The site's most distinctive residue is the target's only tryptophan, which sits in a loop near the start of the chain, beside a largely helical surface. The target is a MalT-like TPR region domain-containing protein from Bryopsida, possibly just one domain of it, and the binder was a 124-residue nanobody. Every structure here, and every gain, loss or tie, was computed rather than measured.

Target sequence: MASLQASIEWCKEGNKDHELLLLLVKKQQAISLYDNNEVNSAKAKFEELLELERKEYGGSSVIIAETLKYLGDVHVALKDKTQAAKHYSRALHILRKQLGPIDKTVKQFEQYIKQLNL

Starting nanobody: QVQLVESGGGLVQPGGSLRLSCAASGFTVSDATFAWFRQAPGKEREGVSWLLMELGLTTYVDSVKDRFTISRHNANNTVYLQMNMLKPEDTAIYYCAALRFPKSGRGAPPELYWGQGTQVTVSS

Predicted starting complex, target first:
């Protein structure tokens, strides 16, 4: 099986679908930082990733919503309720717009945010 | 030993349906994200569908949107690609890719795995 570095090189061949795979790899790297309690490093990675995703897929893609959800989680861990709520609210807005307000994923995310008691 | 095994390809008439399977062993599908790629004769490999990391979100290349559905089934450790309303231009070898993240530690890189591919042929 190809290593992560070889997979990154394959994705850099300029194909738009390869670029999405590269963004998913970068997202996983940021999640790994978060899971290892490197919260500030994860924040920086998610912020960088958000800009790349906006450039590639626009500001209303479900891809953006996922990254915003993780930025919300990061700010919960940093005890910044105001920023956490802001990121979650934006993620929820995108999901409602793209999937519809009664969609199962939207409802599950609403419950997730509610349980955080922000 | 990590392994991805694709199945479910075959010959189908235009307008038909197929369900591709990507059975994973050596890791739990909930610990990875997945994508399907395809390569038509004489063309570069292109991404088809992706499971995103969280909330069960999915995305698709425009040419298959509303016809193809990627899904994860944890109970049988398998990812599926349901392909409906198939067209001759969907003819390709379809590959499953998994991006797996080790839970442990320090600098362990994510791992990307590919299956061997399964042929889908759409012809009258």
């Amino acid at each position: 099986m190809a290593s992560l570095q070889a997979s990154i090189e394959w994705c850099k061949e300029g194909n738009k679908d390869h670029e999405l795979l590269l963004l998913l790899v970068k997202k996983q790297q940021a999640i790994s930082l978060y899971d290892n309690n490197e919260v500030n490093s994860a924040k920086a990675k998610f912020e960088e990733l958000l800009e790349l995703e906006r450039k590639e897929y626009g500001g209303s893609s479900v891809i953006i919503a996922e990254t915003l959800k993780y930025l919300g989680d990061v700010h919960v861990a940093l005890k910044d309720k105001t920023q956490a709520a802001k990121h979650y609210s934006r993620a929820l807005h995108i999901l409602r717009k793209q999937l519809g307000p009664i969609d199962k994923t939207v409802k599950q995310f609403e419950q997730y945010i509610k349980q955080l008691n922000l | 030993q990590v392994q991805l095994v694709e199945s479910g390809g075959g010959l189908v008439q235009p307008g038909g349906s197929l369900r591709l399977s990507c059975a994973a062993s050596g890791f739990t599908v909930s610990d990875a994200t997945f994508a399907w790629f395809r390569q038509a004769p004489g063309k570069e490999r292109e991404g088809v569908s992706w499971l995103l990391m969280e909330l069960g979100l999915t995305t698709y290349v425009d040419s298959v949107k509303d016809r193809f559905t990627i899904s994860r089934h944890n109970a049988n450790n398998t990812v599926y690609l349901q392909m409906n309303m198939l067209k001759p231009e969907d003819t390709a070898i379809y590959y499953c890719a998994a991006l797996r993240f080790p839970k442990s530690g320090r600098g362990a890189p994510p791992e990307l795995y590919w299956g061997q591919g399964t042929q889908v042929t759409v012809s009258s």

Numbering runs sequentially along each chain rather than following an antibody scheme. All mutations were in the nanobody, and "the parent" means the best design up to that point.

## Variant 1: Glu54Ile and Leu55Asn

These mutations swapped a CDR2 acid for a hydrophobic residue and made its neighbor polar. The starting design had no reliable placement on the target, so the old contacts were unknown. Predicted affinity decreased. The variant could not be placed either, and the start remained the parent.

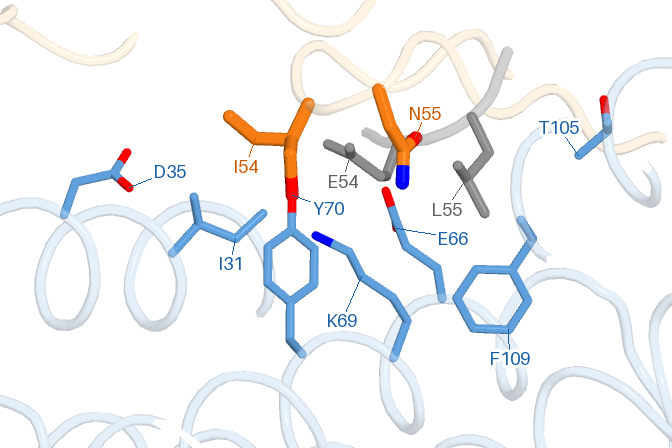
Glu54Ile and Leu55Asn near target Glu66, Lys69, Tyr70 and Phe109, with old side chains gray, new ones orange and target residues blue. Each close-up shows one of several predicted models, with close polar atoms joined by dashes; the text counts only contacts that most of the models share.

## Variant 2: Thr33Ser and Gly105Ser

Serine replaced Thr33 in CDR1 and Gly105 in CDR3, neither of which had known partners. One would expect this variant to bind more weakly than the parent. Its position stayed uncertain, leaving no contacts to explain why.

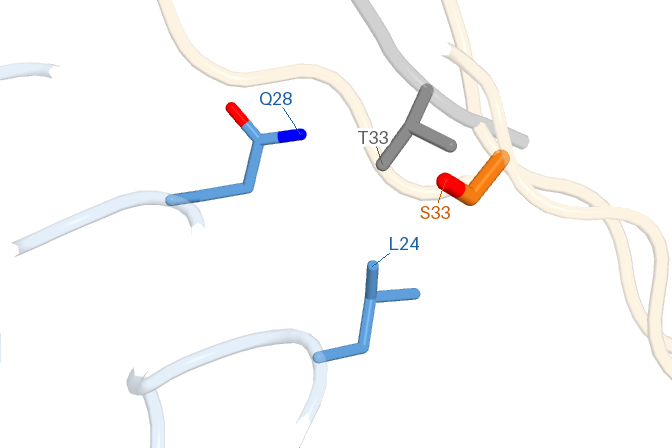
Thr33Ser with target Leu24 and Gln28.

## Variant 3: Leu52His and Leu112Trp

Two leucines with undefined contacts, in CDR2 and CDR3 respectively, became aromatic. In simulations, the variant was predicted to bind less favorably than the parent. No dependable complex emerged, and neither mutation could be blamed individually.

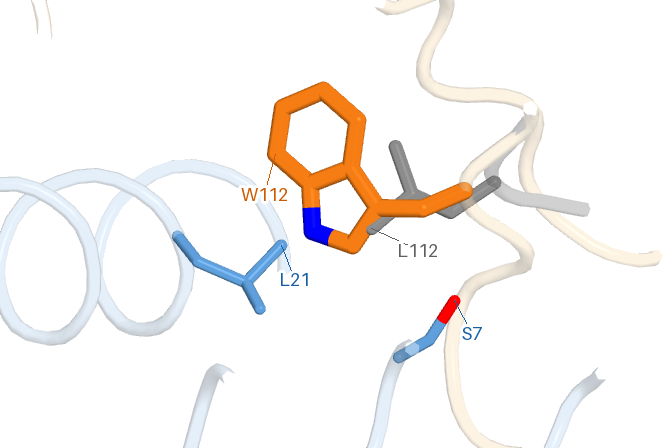
Leu112Trp with target Ser7 and Leu21, the old binder overlaid on the new pose.

## Variant 4: Leu57Glu

This put a negative charge at CDR2 Leu57, whose partners were also unknown. The variant was predicted to be a worse binder than the parent. Its placement was unresolved, though a charge would be costly if this position needed to be buried.

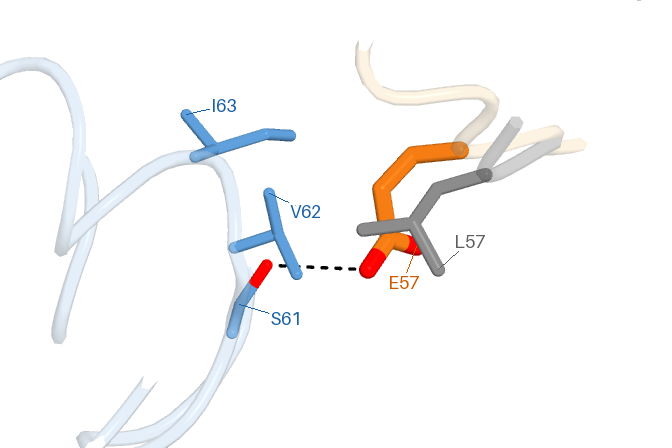
Leu57Glu with target Ser61, Val62 and Ile63, the old binder overlaid on the new pose.

## Variant 5: Arg106Thr

In CDR3, a long, positive arginine with no established contacts became a small, neutral threonine. Modelled affinity increased greatly, and this became the parent. The nanobody now had a credible position on the target, yet Thr106 made no consistent contact. Removing the arginine may have relieved crowding or changed the loop's shape, but the contacts did not show the cause.

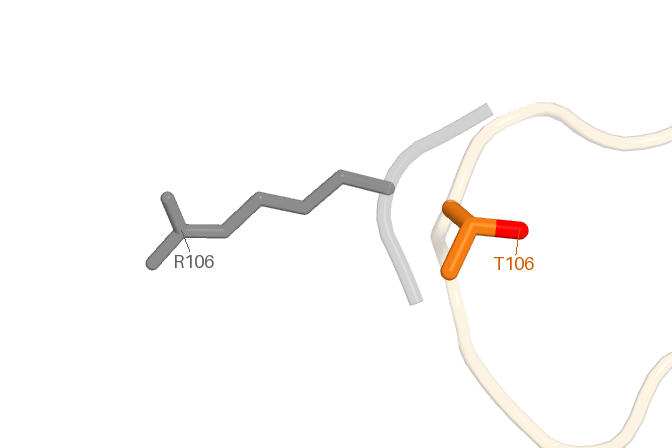
Arg106Thr, with no target residue close enough to draw.

## Variant 6: Trp50Asn and Leu112Tyr

CDR2 Trp50 lay against target Asp17 and Leu20, while CDR3 Leu112 touched target Ser7 and Leu21. Replacing them with asparagine and tyrosine sharply weakened predicted binding. The complex became uncertain again. Asparagine probably covered too little of the leucine-rich helix, or tyrosine was too bulky, or both.

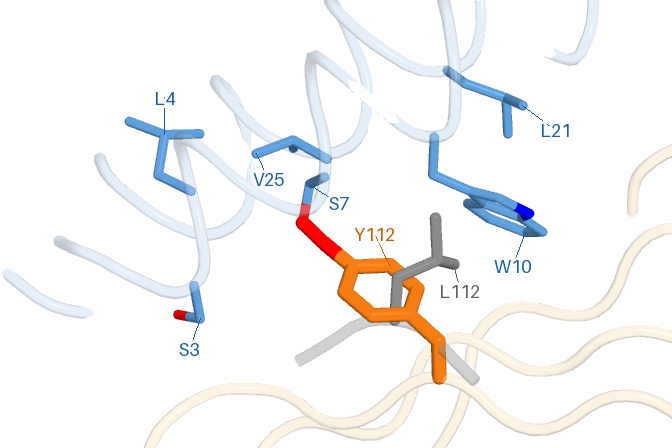
Leu112Tyr with target Leu4, Ser7, Trp10, Leu21 and Val25.

## Variant 7: Trp50Tyr and Phe101Leu

This pair altered Trp50, still beside target Asp17 and Leu20, and CDR3 Phe101, which rested on target Gln28. Computed affinity rose, and both mutations were carried forward.

Tyr50 hydrogen-bonded to Asp17 and contacted Leu20 and Leu24, while Leu101 touched Gln28 and Ser32. Elsewhere, the nanobody's Glu46 no longer sat close to the like-charged Asp17, and its Leu55 backbone gained a hydrogen bond to target Thr105. Tyrosine plausibly suited a spot where an acid adjoins leucines, offering both a hydroxyl and a ring, but its contribution was not isolated.

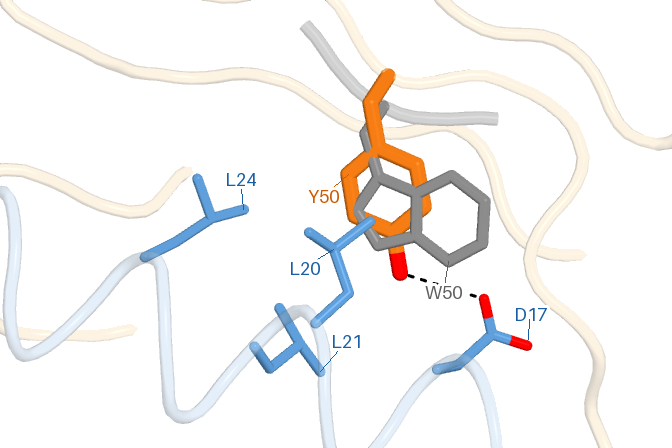
Trp50Tyr with target Asp17, Leu20, Leu21 and Leu24.

## Variant 8: Glu54Gly and Leu101Met

Glu54 formed a salt bridge with target Lys69, a hydrogen bond with Tyr70 and a backbone hydrogen bond with Glu66. It became glycine, while Leu101, against target Gln28 and Ser32, became methionine. One would expect much weaker binding than the parent's. The model lost its defined arrangement. The likelier culprit was glycine, which removed the acid and loosened the backbone, though methionine could have contributed.

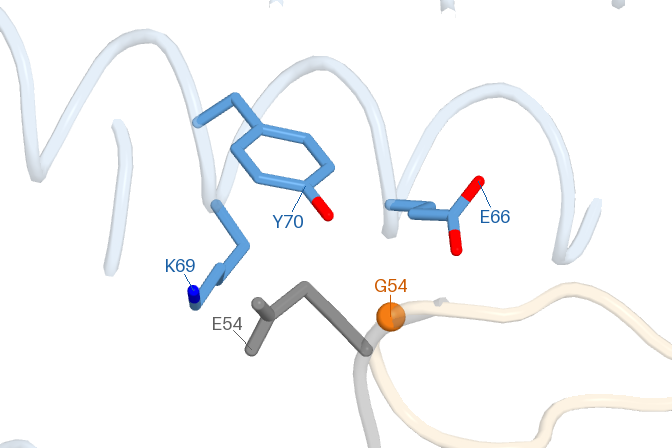
Glu54Gly with target Glu66, Lys69 and Tyr70.

## Variant 9: Leu57Ile and Leu101Arg

Leu57, nestled against target Val62, Glu66 and Leu95, became isoleucine, and Leu101, beside target Gln28 and Ser32, became arginine. The simulated variant was predicted to bind about as favorably as the parent, which was retained.

Ile57 kept the same partners, consistent with a patch that accepts either aliphatic shape. Arg101 reached Ile31 and formed a salt bridge with Asp35. However, the nanobody's Phe37, Gly47 and Tyr50 lost interactions with target Asp17, so gains and losses may have cancelled.

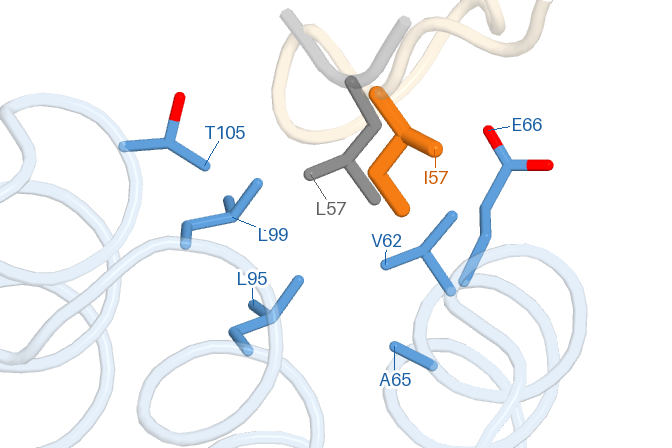
Leu57Ile with target Val62, Glu66, Leu95 and Leu99.

## Variant 10: Tyr50Phe and Leu101Phe

Tyr50, which bonded to target Asp17 and covered Leu20 and Leu24, lost its hydroxyl. Leu101, beside target Gln28 and Ser32, reverted to phenylalanine. The result was a far worse predicted binder, with no trustworthy placement.

An earlier parent had accommodated Phe101, which cast suspicion on Phe50. Tyrosine and tryptophan can both donate a hydrogen bond near Asp17, whereas phenylalanine cannot. Still, variant 9 had held level without that bond, so it was unlikely to be the whole explanation.

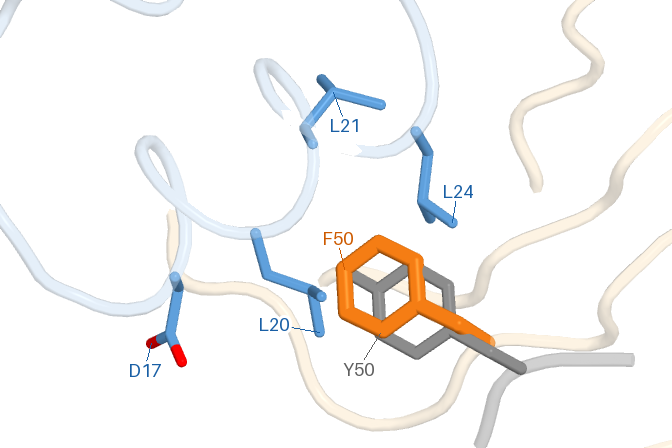
Tyr50Phe with target Asp17, Leu20, Leu21 and Leu24.

## Variant 11: Tyr50Trp and Glu54Gly

Tyr50, at target Asp17, Leu20 and Leu24, reverted to tryptophan, and Glu54, at target Glu66, Lys69 and Tyr70, again became glycine. Modelled affinity fell steeply, and the nanobody's position was once more unclear. Trp50 had previously supported a defined complex, whereas both Gly54 variants lost theirs. That suggested Glu54 was an anchor, although it was never mutated alone.

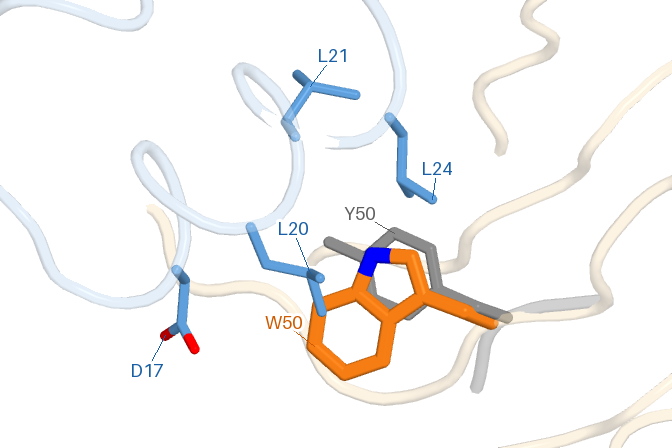
Tyr50Trp with target Asp17, Leu20, Leu21 and Leu24.

## Variant 12: Leu52Gly and Leu55Met

Leu52 contacted target Val62, Ile63 and Glu66, while Leu55 lay against target Phe109 and bonded through its backbone to target Thr105. Changing them to glycine and methionine greatly weakened computed binding. No convincing complex remained. Methionine is a fairly conservative replacement, so the loss of hydrophobic bulk at 52 seemed the more probable cause.

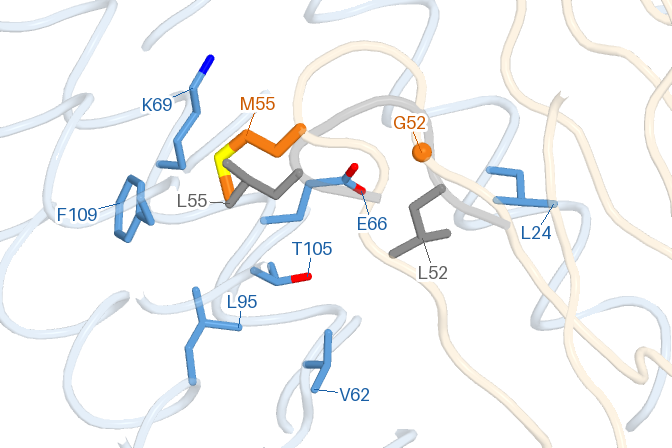
Leu52Gly and Leu55Met with target Val62, Glu66, Leu95, Thr105 and Phe109.

## Variant 13: Thr58Ile

CDR2 Thr58, which only grazed target Val62, became isoleucine. Predicted affinity dropped. Ile58 made the same marginal contact, but its neighbors shifted: Leu52 lost Val62, and Leu55 lost its bond to target Thr105 while gaining contact with Lys69. The larger, nonpolar side chain may have disturbed the loop without burying anything useful.

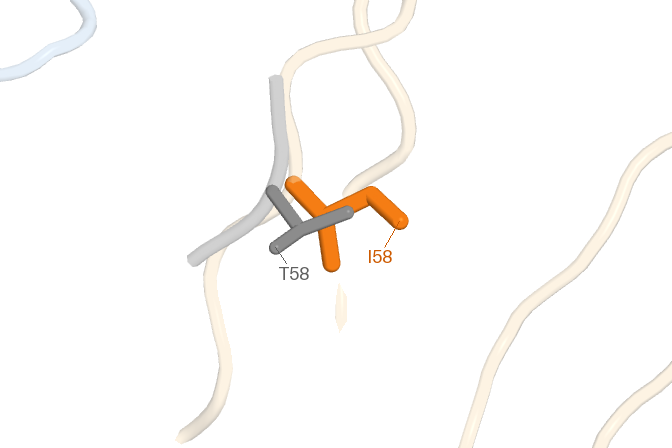
Thr58Ile, with no target residue near enough to show.

## Variant 14: Leu101Tyr and Gly105Ser

In CDR3, Leu101 at target Gln28 and Ser32 became tyrosine, and Gly105, which brushed target Asn36, became serine. One would expect this variant to bind far more tightly, and it became the parent.

Tyr101 lay along Ile31, Ser32 and Asp35, hydrogen-bonding to Asp35 and, through its backbone, to Gln28. The nanobody's Leu99 lost its own backbone bond to Gln28, and Ser105 had no lasting contact. Tyrosine probably drove the gain by combining broad packing with a donor for the acid, although serine may have helped shape the loop.

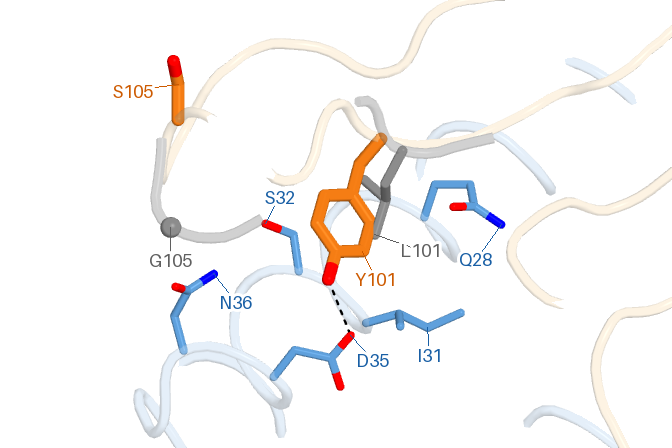
Leu101Tyr and Gly105Ser with target Gln28, Ile31, Ser32, Asp35 and Asn36.

## Variant 15: Arg100Ala

CDR3 Arg100, in only glancing contact with target Gln28, was trimmed to alanine. In simulations, the variant was predicted to bind far less favorably than the parent. Ala100 still skimmed Gln28, and the nanobody's Met53 and Leu99 gained contacts there, but Tyr101 lost its packing against Asp35. Arginine may have supported the loop, since its direct contacts could not explain so large a drop.

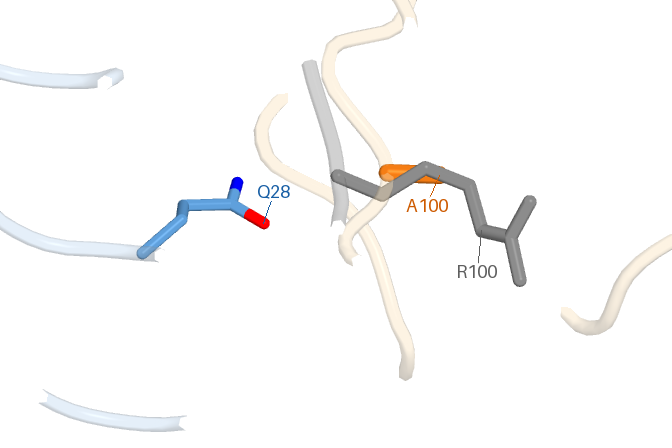
Arg100Ala with target Gln28.

## The best design and what the target wants

Variant 14 was the best overall, carrying Trp50Tyr, Phe101Tyr, Gly105Ser and Arg106Thr. Its interface was modelled with confidence, and its predicted binding was far better than the start's.

Final nanobody: QVQLVESGGGLVQPGGSLRLSCAASGFTVSDATFAWFRQAPGKEREGVSYLLMELGLTTYVDSVKDRFTISRHNANNTVYLQMNMLKPEDTAIYYCAALRYPKSSTGAPPELYWGQGTQVTVSS

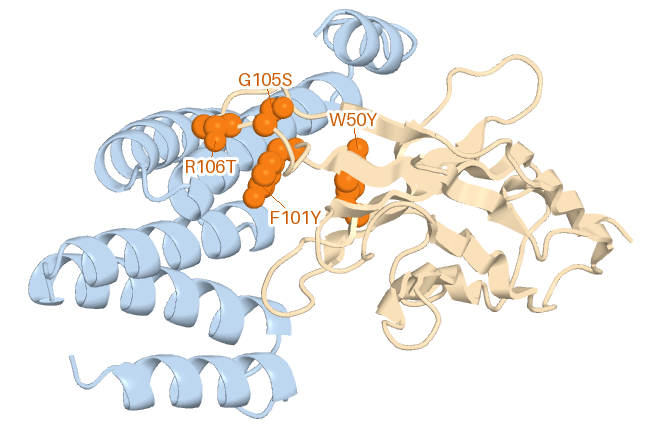
The final complex, with the target pale blue, the nanobody pale orange and side chains that differ from the start as orange spheres.

The predictions favored tyrosine at nanobody positions 50 and 101, each pairing with a target aspartate (Asp17 and Asp35) while covering nearby hydrophobic residues. They also favored keeping Glu54 opposite target Lys69 and Tyr70, flanked by aliphatic side chains at 52, 55 and 57 for target Val62, Ile63, Leu95 and Phe109.

In the final model, CDR3 Leu99 and Pro110 covered target Val25 and Gln28, Leu112 met Ser7, and Thr106 reached Asn36. Framework residues Phe37, Arg45 and Trp114 surrounded target Trp10, and Glu44 formed a salt bridge with target Lys12, though these framework positions were never varied.

The clearest things to avoid, each tested alone, were arginine at 106, alanine at 100, glutamate at 57 and isoleucine at 58. Paired mutations also argued against glycine at 52 or 54, asparagine or phenylalanine at 50, and large aromatics at 112. Positions 58, 100 and 106 all changed predicted binding despite little direct contact, so the residues around the main anchors deserve care too.